# Pairing a minibinder with an exposed strand of ERF1 domain 2

An exposed β-strand poses a particular chemical problem. Its backbone offers hydrogen bonds to any strand that lines up beside it, but water can satisfy those groups too, so a binder must also suit the side chains nearby. On our target, ERF1 domain 2 from Flavobacteriales, these are a mixture of greasy, polar and charged.

The target sequence: MKSTGIWLDKSRALIVNIENNEETMKIIHSDIDNYNVTANRHIGGAKEIVKDVKYLEREKQQFKSYFKDIVQEINNTDALVIFGPAETYKKFAKELEENHKNISVKIKGKRKTDSMTDNQVIAWVRDFFESK

The starting minibinder, 93 residues long: SELRRLLERLERVPGVQVIAELHPRRGIANFHVATAGEPSAETLALIAELRALAERRGWSFRMEPDEEAVPPPGATAERIRIRSEDPAELFNN

Co-folded model of the target and the binder:
Amino acid sequence: MKSTGIWLDKSRALIVNIENNEETMKIIHSDIDNYNVTANRHIGGAKEIVKDVKYLEREKQQFKSYFKDIVQEINNTDALVIFGPAETYKKFAKELEENHKNISVKIKGKRKTDSMTDNQVIAWVRDFFESK
Amino acid sequence: SELRRLLERLERVPGVQVIAELHPRRGIANFHVATAGEPSAETLALIAELRALAERRGWSFRMEPDEEAVPPPGATAERIRIRSEDPAELFNN
């Protein structure tokens, strides 16, 4: 039995596998850039930060690539929990539900959480699967 | 942690992809590094920083071709293994 917990935000995914009473963690970084404010062509003249269409299309492709990398690392799990501090974990769960039904049927939970250290993520995943 | 910050810096180098594989109970960190073509000077400098970190901490450092990778065409794939006899040191700086 292999149980997997994925903590993710926009920048990285921490994939904790529990198998034979042993935890391992894989870390996958996204290439999603954070230059939203400096990419606006009207600096000093605008009061709001505006994302243009070219930036949004690049971001969409970066999310697609990021999620593809994660899926490749979780394809052989028996049970899955997905969690994180913002909205990225919901986007990833939706990607699985729409495009990876063989994995999505194994989802046991989707949880919004605070930001965590690596050790806190490992402990959270262990507690999630041990509580059942 | 200092190890994690170096990983994040390495991952930001253009043409570099890193997957970290951590075995906390064994005190092992494997970094699967894929680069498009030859590693840049920036990539090599960051790998040297990882080696220096391992040396300062008394951790073993080994780098070899990554036989477990499915490399993209034209990419090089290396595995860097760092091992500590005190597993907590790898994750709790």
């Amino acid at each position: 039995m292999k149980s997997t917990g994925i903590w993710l935000d926009k920048s990285r995914a921490l994939i904790v596998n529990i198998e034979n009473n042993e935890e391992t963690m894989k870390i996958i970084h996204s290439d999603i850039d954070n230059y939203n404010v400096t990419a606006n062509r009207h600096i000093g003249g605008a009061k709001e930060i505006v994302k243009d269409v070219k930036y949004l299309e690049r971001e969409k492709q970066q999310f697609k690539s990021y999620f593809k990398d994660i899926v490749q690392e979780i394809n052989n799990t028996d049970a899955l929990v997905i969690f994180g501090p913002a909205e990225t974990y919901k986007k990833f769960a939706k990607e699985l539900e729409e495009n990876h039904k063989n994995i999505s049927v194994k989802i046991k939970g989707k949880r919004k959480t605070d930001s965590m250290t690596d050790n806190q993520v490992i402990a959270w995943v262990r507690d999630f699967f041990e509580s059942k | 942690s200092e190890l994690r910050r170096l990983l994040e810096r390495l991952e930001r180098v253009p043409g570099v992809q890193v997957i970290a594989e951590l075995h906390p109970r064994r005190g092992i960190a494997n970094f699967h590094v894929a680069t498009a073509g030859e590693p840049s000077a920036e990539t090599l400098a960051l790998i040297a920083e990882l080696r220096a970190l391992a040396e300062r901490r008394g951790w073993s450092f080994r780098m070899e071709p990554d036989e477990e990778a499915v490399p993209p065409p034209g990419a090089t794939a290396e595995r860097i293994r760092i091992r500590s006899e005190d597993p907590a040191e790898l994750f709790n700086n």

The binder's first strand pairs with the target's backbone at Met25 and Ile27. Its first helix lies against target His29, and the loop after the strand reaches target Glu22 and Glu23. Every structure and binding effect here comes from computation, and none from measurement at the bench. Each variant makes one replacement in the baseline, the best design up to that point, and is compared with it.

## L7H

What does L7H do to binding? It is predicted to make it much stronger. Leu7, in the binder's first helix, has no consistent contact with the target, whereas histidine rests against target Ile27 and His29. Binder Arg4 also comes to lie on Ile27. A compact ring with polar edges plausibly suits a patch that is part hydrocarbon and part polar. This variant becomes the baseline.

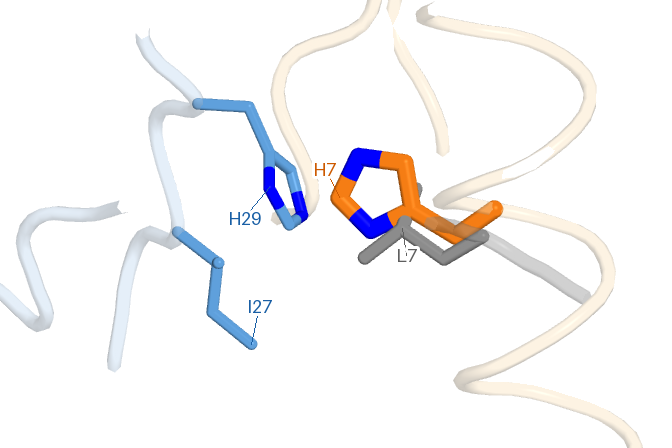
L7H beside target Ile27 and His29, with the old side chain in gray, the new one in orange and target residues in blue. These views use one predicted model apiece and draw its polar contacts as dashes; the text follows the consensus of the predictions, so the two can differ.

## L22V

Is L22V likely to reinforce the interaction? No, it is predicted to undermine it. This binder strand position keeps its backbone hydrogen bond to target Met25 but stops packing against that residue, and binder Arg4 leaves target Ile27. Valine, shorter and branched next to the backbone, may be the wrong shape here. Leucine stays.

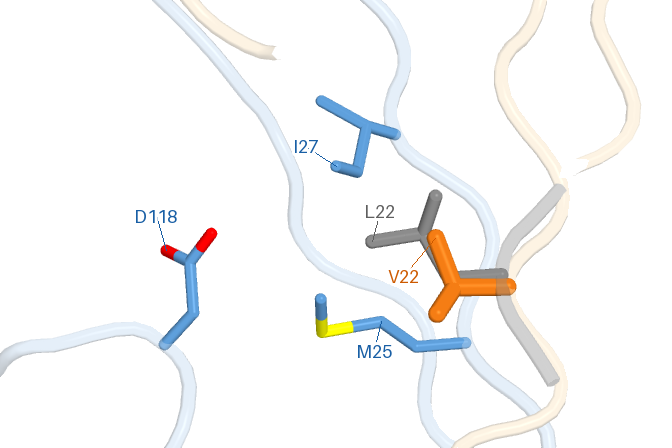
L22V with target Met25, Ile27 and Asp118.

## R26P

Would we regret ordering R26P? Probably, since predicted binding gets much worse. Arg26 in the binder's loop forms a salt bridge with target Glu22, and with proline the binder cannot be placed reliably at all. The lost charge could be responsible, as could proline's restriction of the backbone, and this variant cannot separate them. We keep arginine.

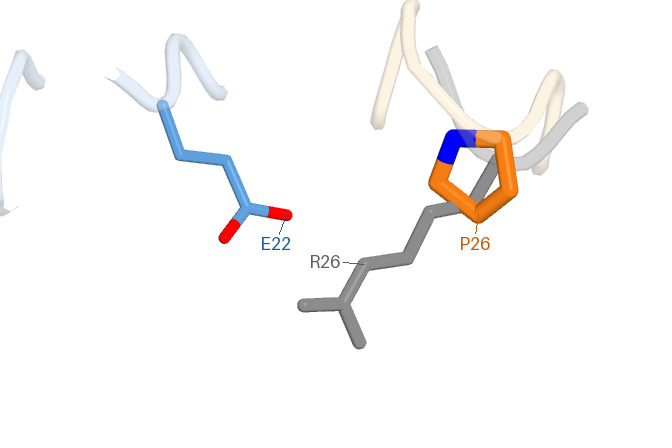
R26P with target Glu22.

## A20L

What consequence does A20L have? Modelled binding becomes stronger. Both residues, on the binder's strand, make a backbone hydrogen bond with target Ile27 and lean against it, but leucine presumably covers more of its hydrophobic surface. Elsewhere, binder Ile19 gains contact with target Lys26, while binder Gln17 loses its hydrogen bond to target Asp69 and binder Leu22 its packing against target Met25. A20L joins L7H in the baseline.

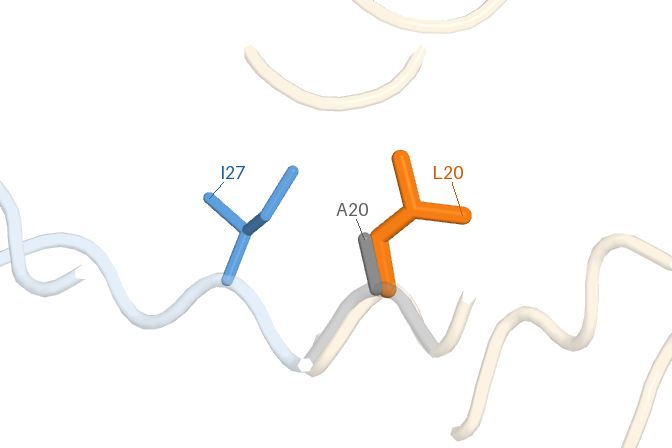
A20L with target Ile27.

## I19K

Should we expect I19K to strengthen the interaction? No, the prediction is far weaker binding. Ile19 on the binder's strand nestles against target Lys26, Ile28 and Glu73. Lysine trades all that packing for a salt bridge to Glu73. An ion pair must pay for displacing water, and here it apparently cannot make up for the lost hydrophobic contact. Isoleucine stays.

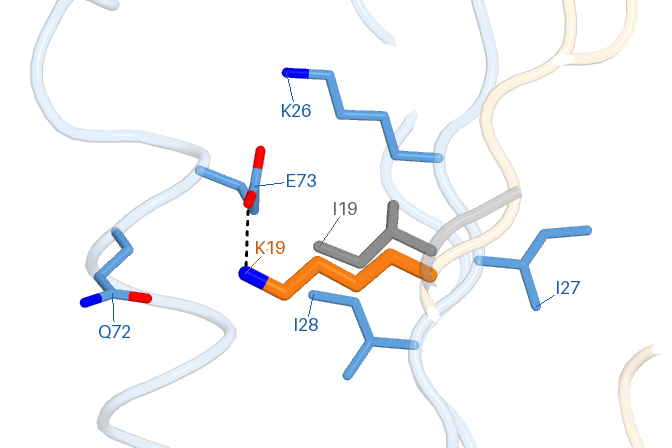
I19K among target residues including Lys26, Ile28 and Glu73.

## H23Y

Is H23Y an order we would regret? Not really, as computed binding is about the same. At this end of the binder's strand, tyrosine lies against target Thr24 just as histidine does. Binder Leu22 regains its packing with target Met25, to no evident benefit, and the baseline stands.

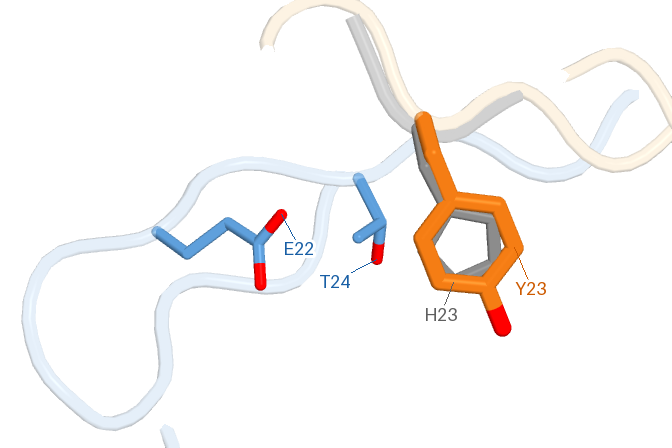
H23Y with target Glu22 and Thr24.

## H7S

How does binding respond to H7S? It is predicted to become much weaker. The binder's histidine spans target Ile27 and His29, while serine only grazes His29. Polarity alone seems insufficient without the reach and flat face of the ring. His7 remains.

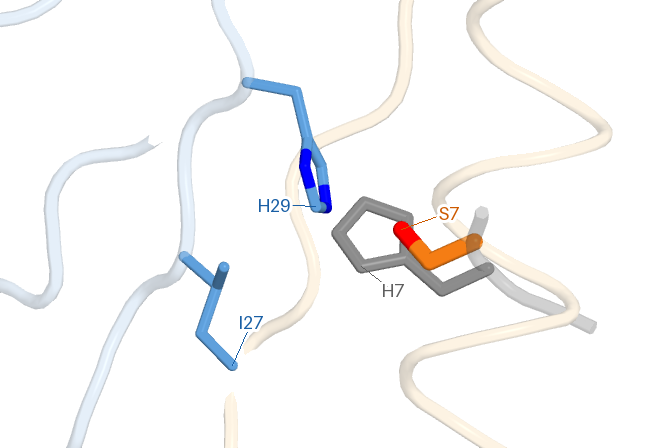
H7S with target Ile27 and His29.

## E21D

Is E21D likely to tighten the complex? No, the prediction leaves it much as it is. Aspartate keeps the negative charge on the binder's strand and, although a methylene shorter, still touches target Lys26. That small difference in length appears unimportant, and we retain glutamate.

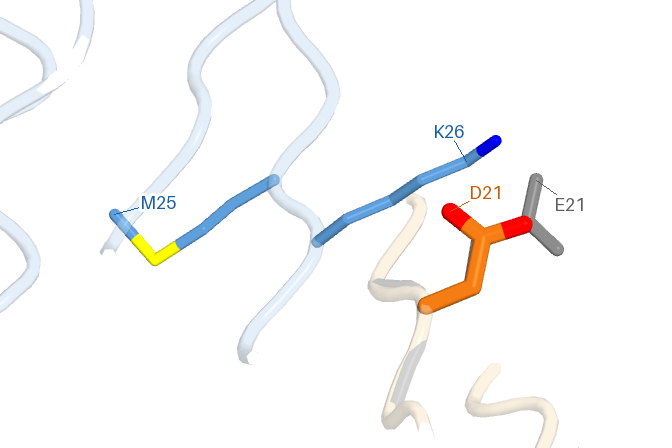
E21D with target Met25 and Lys26.

## R25S

Would we be sorry to have ordered R25S? Not really, because predicted binding hardly moves. Arg25 in the binder's loop hydrogen-bonds to the backbone of target Asn21 and forms a salt bridge with target Glu23, whereas serine merely brushes target Glu22. Perhaps water replaces those polar contacts at little cost. The baseline keeps arginine.

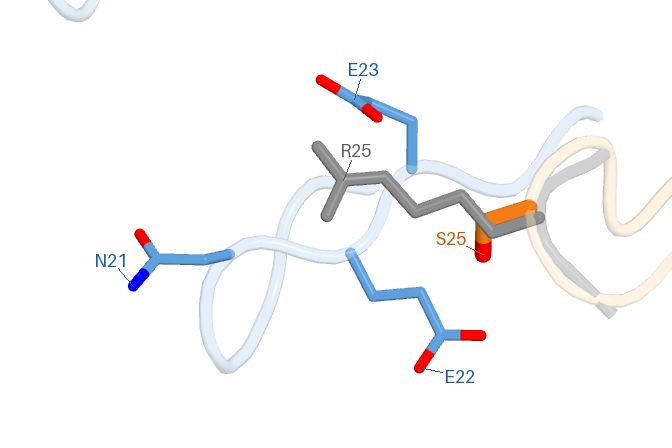
R25S with target Asn21, Glu22 and Glu23.

## L22M

What effect does L22M have on binding? Essentially none is predicted. The binder's backbone hydrogen bond to target Met25 persists, and binder Arg26 adds packing against target Glu22. Methionine, like leucine, is hydrophobic and unbranched next to the backbone, which may be why it is tolerated where valine is not. Leucine stays.

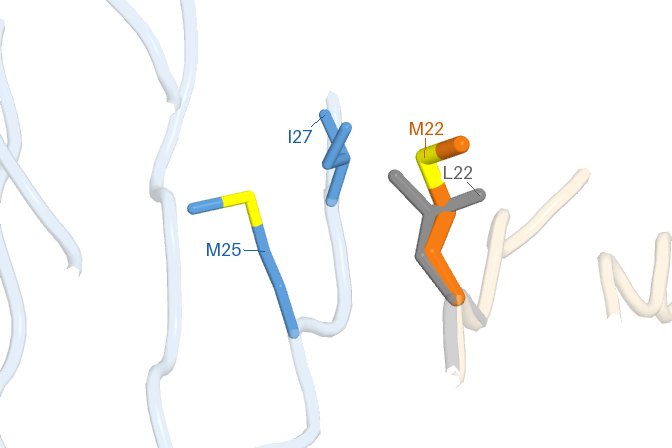
L22M with target Met25 and Ile27.

## H7F

Does H7F stand to reinforce the interaction? No, it is expected to weaken it. Phenylalanine on the binder's helix still meets target Ile27 and His29, so the contacts alone do not explain the loss. Histidine's smaller size or its ring nitrogens may matter, and we keep it.

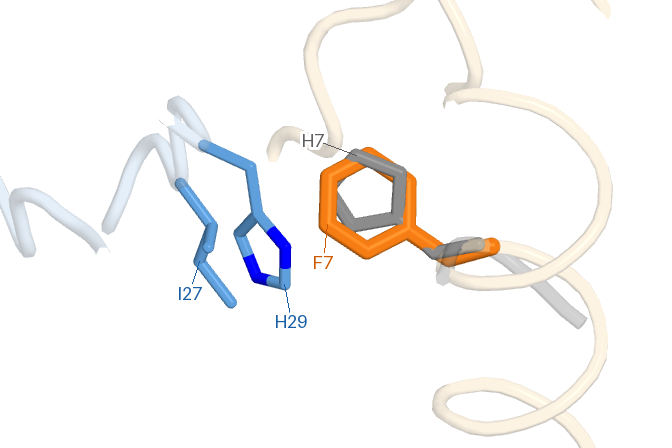
H7F with target Ile27 and His29.

## H23R

Would ordering H23R be cause for regret? Not really, with modelled binding about level. Arginine lies against target Thr24, as histidine and tyrosine do, which suggests that this binder position accepts large side chains of quite different chemistry. The baseline is unchanged.

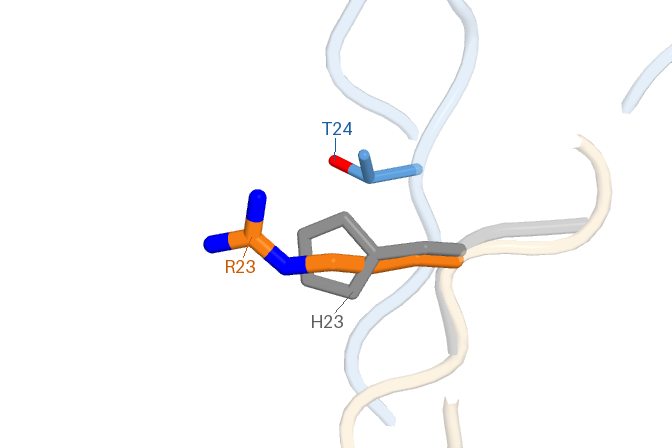
H23R with target Thr24.

## H7Y

What follows for binding from H7Y? It becomes much weaker in the prediction. Tyrosine on the binder's helix preserves the packing against target Ile27 and His29 and even adds hydrogen bonds to their backbone. Those contacts do not account for the result. Taken with phenylalanine, it suggests that larger rings fit poorly, and stripping water from the hydroxyl may cost more still. Histidine stays.

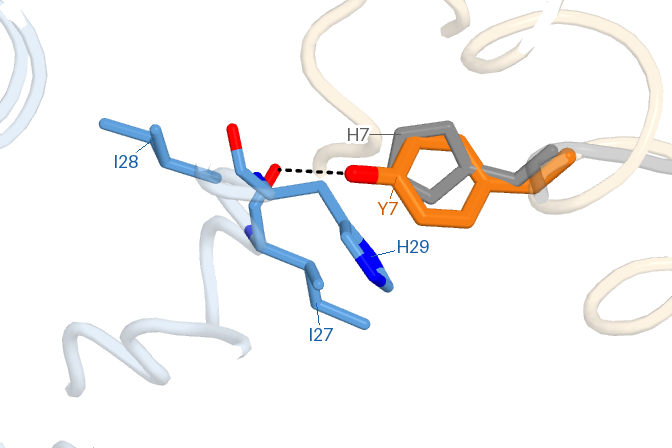
H7Y with target Ile27, Ile28 and His29.

## L22R

Is the interaction likely to gain from L22R? No, it is predicted to suffer badly. The binder adopts a different pose, in which residue 22 abandons target Met25, pairs with the backbone of target Ile27 and His29, and forms a salt bridge with target Glu73. A charge here seems to disfavor the original alignment of the strands. We keep leucine.

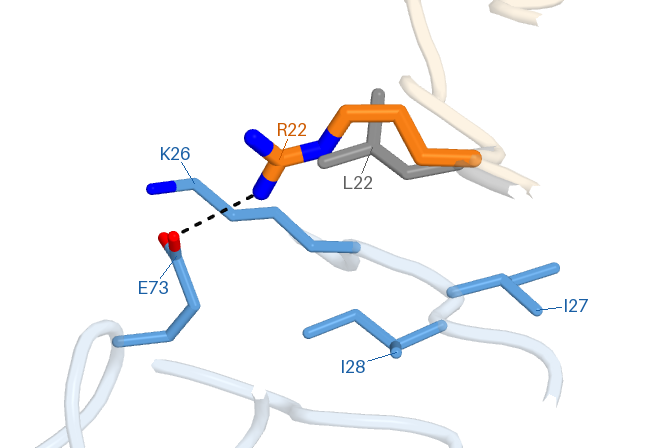
L22R, with the old binder laid onto the new pose, beside target Lys26, Ile27, Ile28 and Glu73.

## E11S

Is E11S something we would regret ordering? No, it improves predicted binding. Glutamate and serine, in the binder's first helix, both touch target His29, so the contacts leave the gain unexplained. One possibility is that a small neutral group is cheaper to bring into the interface than a carboxylate. E11S enters the baseline alongside L7H and A20L.

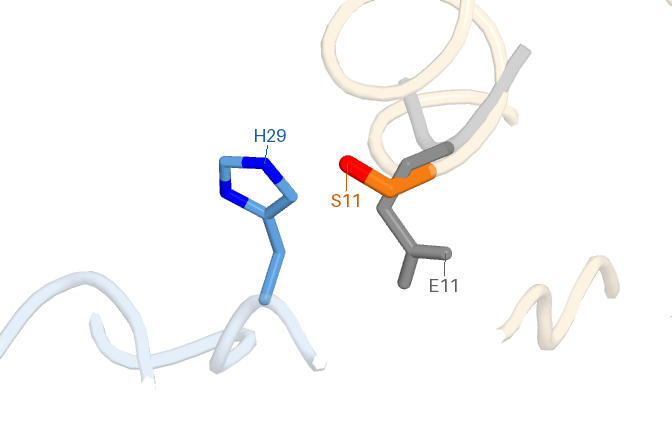
E11S with target His29.

## E8R

What difference does E8R make to binding? Next to none is computed. This binder helix position stays against target His29 despite the reversed charge. Among other shifts, binder Phe91 meets target Asp118 and Asn119 while binder Arg4 leaves target Ile27, with no net advantage. Glutamate remains.

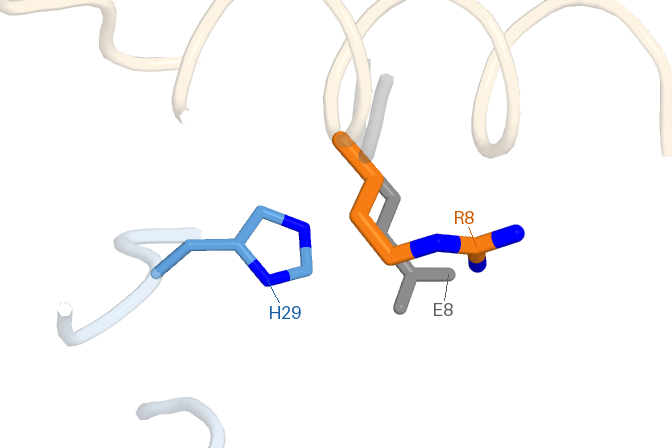
E8R with target His29.

## E8T

Can we expect E8T to reinforce the interaction? No, it is predicted to stay about as it is. Threonine maintains the binder's packing against target His29 and adds a hydrogen bond to it, which may simply replace one made with water. The baseline stands.

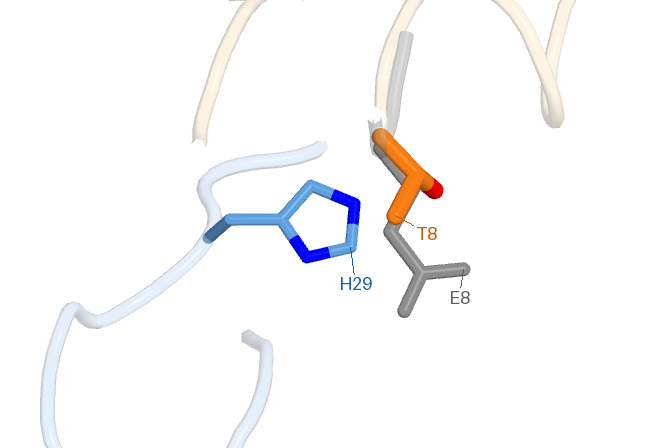
E8T with target His29.

## L44E

Would we regret an order for L44E? Not really, since expected binding is about the same. In the binder's second helix, neither residue makes lasting contact with the target. Binder Phe91 gains contact with target Asn119 and Ile122, and binder Asn92 hydrogen-bonds to Asn119, but these bring no apparent benefit. Leucine stays.

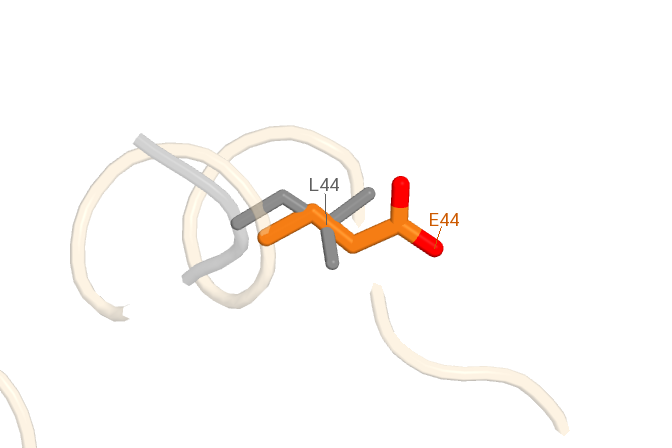
L44E, with no target residue near enough to be drawn.

## E8K

What consequence does E8K have for binding? The prediction shows little or none. Lysine rests against target His29 as glutamate does, and binder Phe91 settles against target Asp118, Asn119 and Ile122. Negative, neutral and positive residues all fare alike at binder position 8, so its charge seems to matter little. The baseline keeps glutamate.

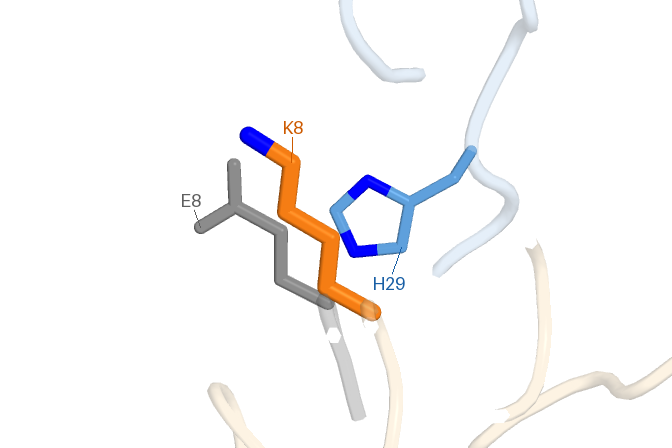
E8K with target His29.

## The resulting design and what the target wants

The best design of the series carries L7H, A20L and E11S. It is predicted to bind far better than the start, and its interface is modelled with confidence.

Its sequence: SELRRLHERLSRVPGVQVILELHPRRGIANFHVATAGEPSAETLALIAELRALAERRGWSFRMEPDEEAVPPPGATAERIRIRSEDPAELFNN

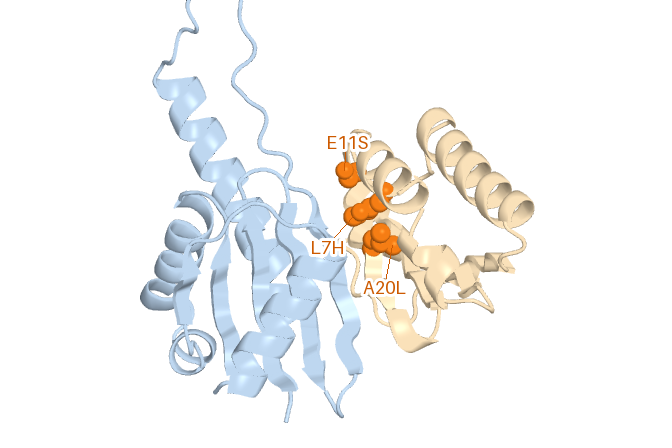
The whole final complex, with the target in pale blue, the binder in pale orange and the side chains that differ from the start as orange spheres.

The predictions favor a binder strand that pairs with the backbone of target Met25 and Ile27 and supports that pairing with hydrophobic side chains. That means isoleucine at binder position 19, against target Lys26, Ile28 and Glu73, leucine at position 20, over target Ile27, and leucine or methionine at position 22. On the binder's first helix they favor histidine at position 7, spanning target Ile27 and His29, and serine over glutamate at position 11. In the loop they favor keeping binder Arg26 opposite target Glu22, although proline is the only alternative examined.

Binder positions 8, 21, 23, 25 and 44 tolerate the replacements tried. The predictions argue against positive charge at 19 or 22, valine at 22, proline at 26, and leucine, serine or a larger aromatic ring at 7. On this surface, a new salt bridge or hydrogen bond is a poor guide to predicted binding, which appears to depend more on side chains of suitable size and character around the paired strands.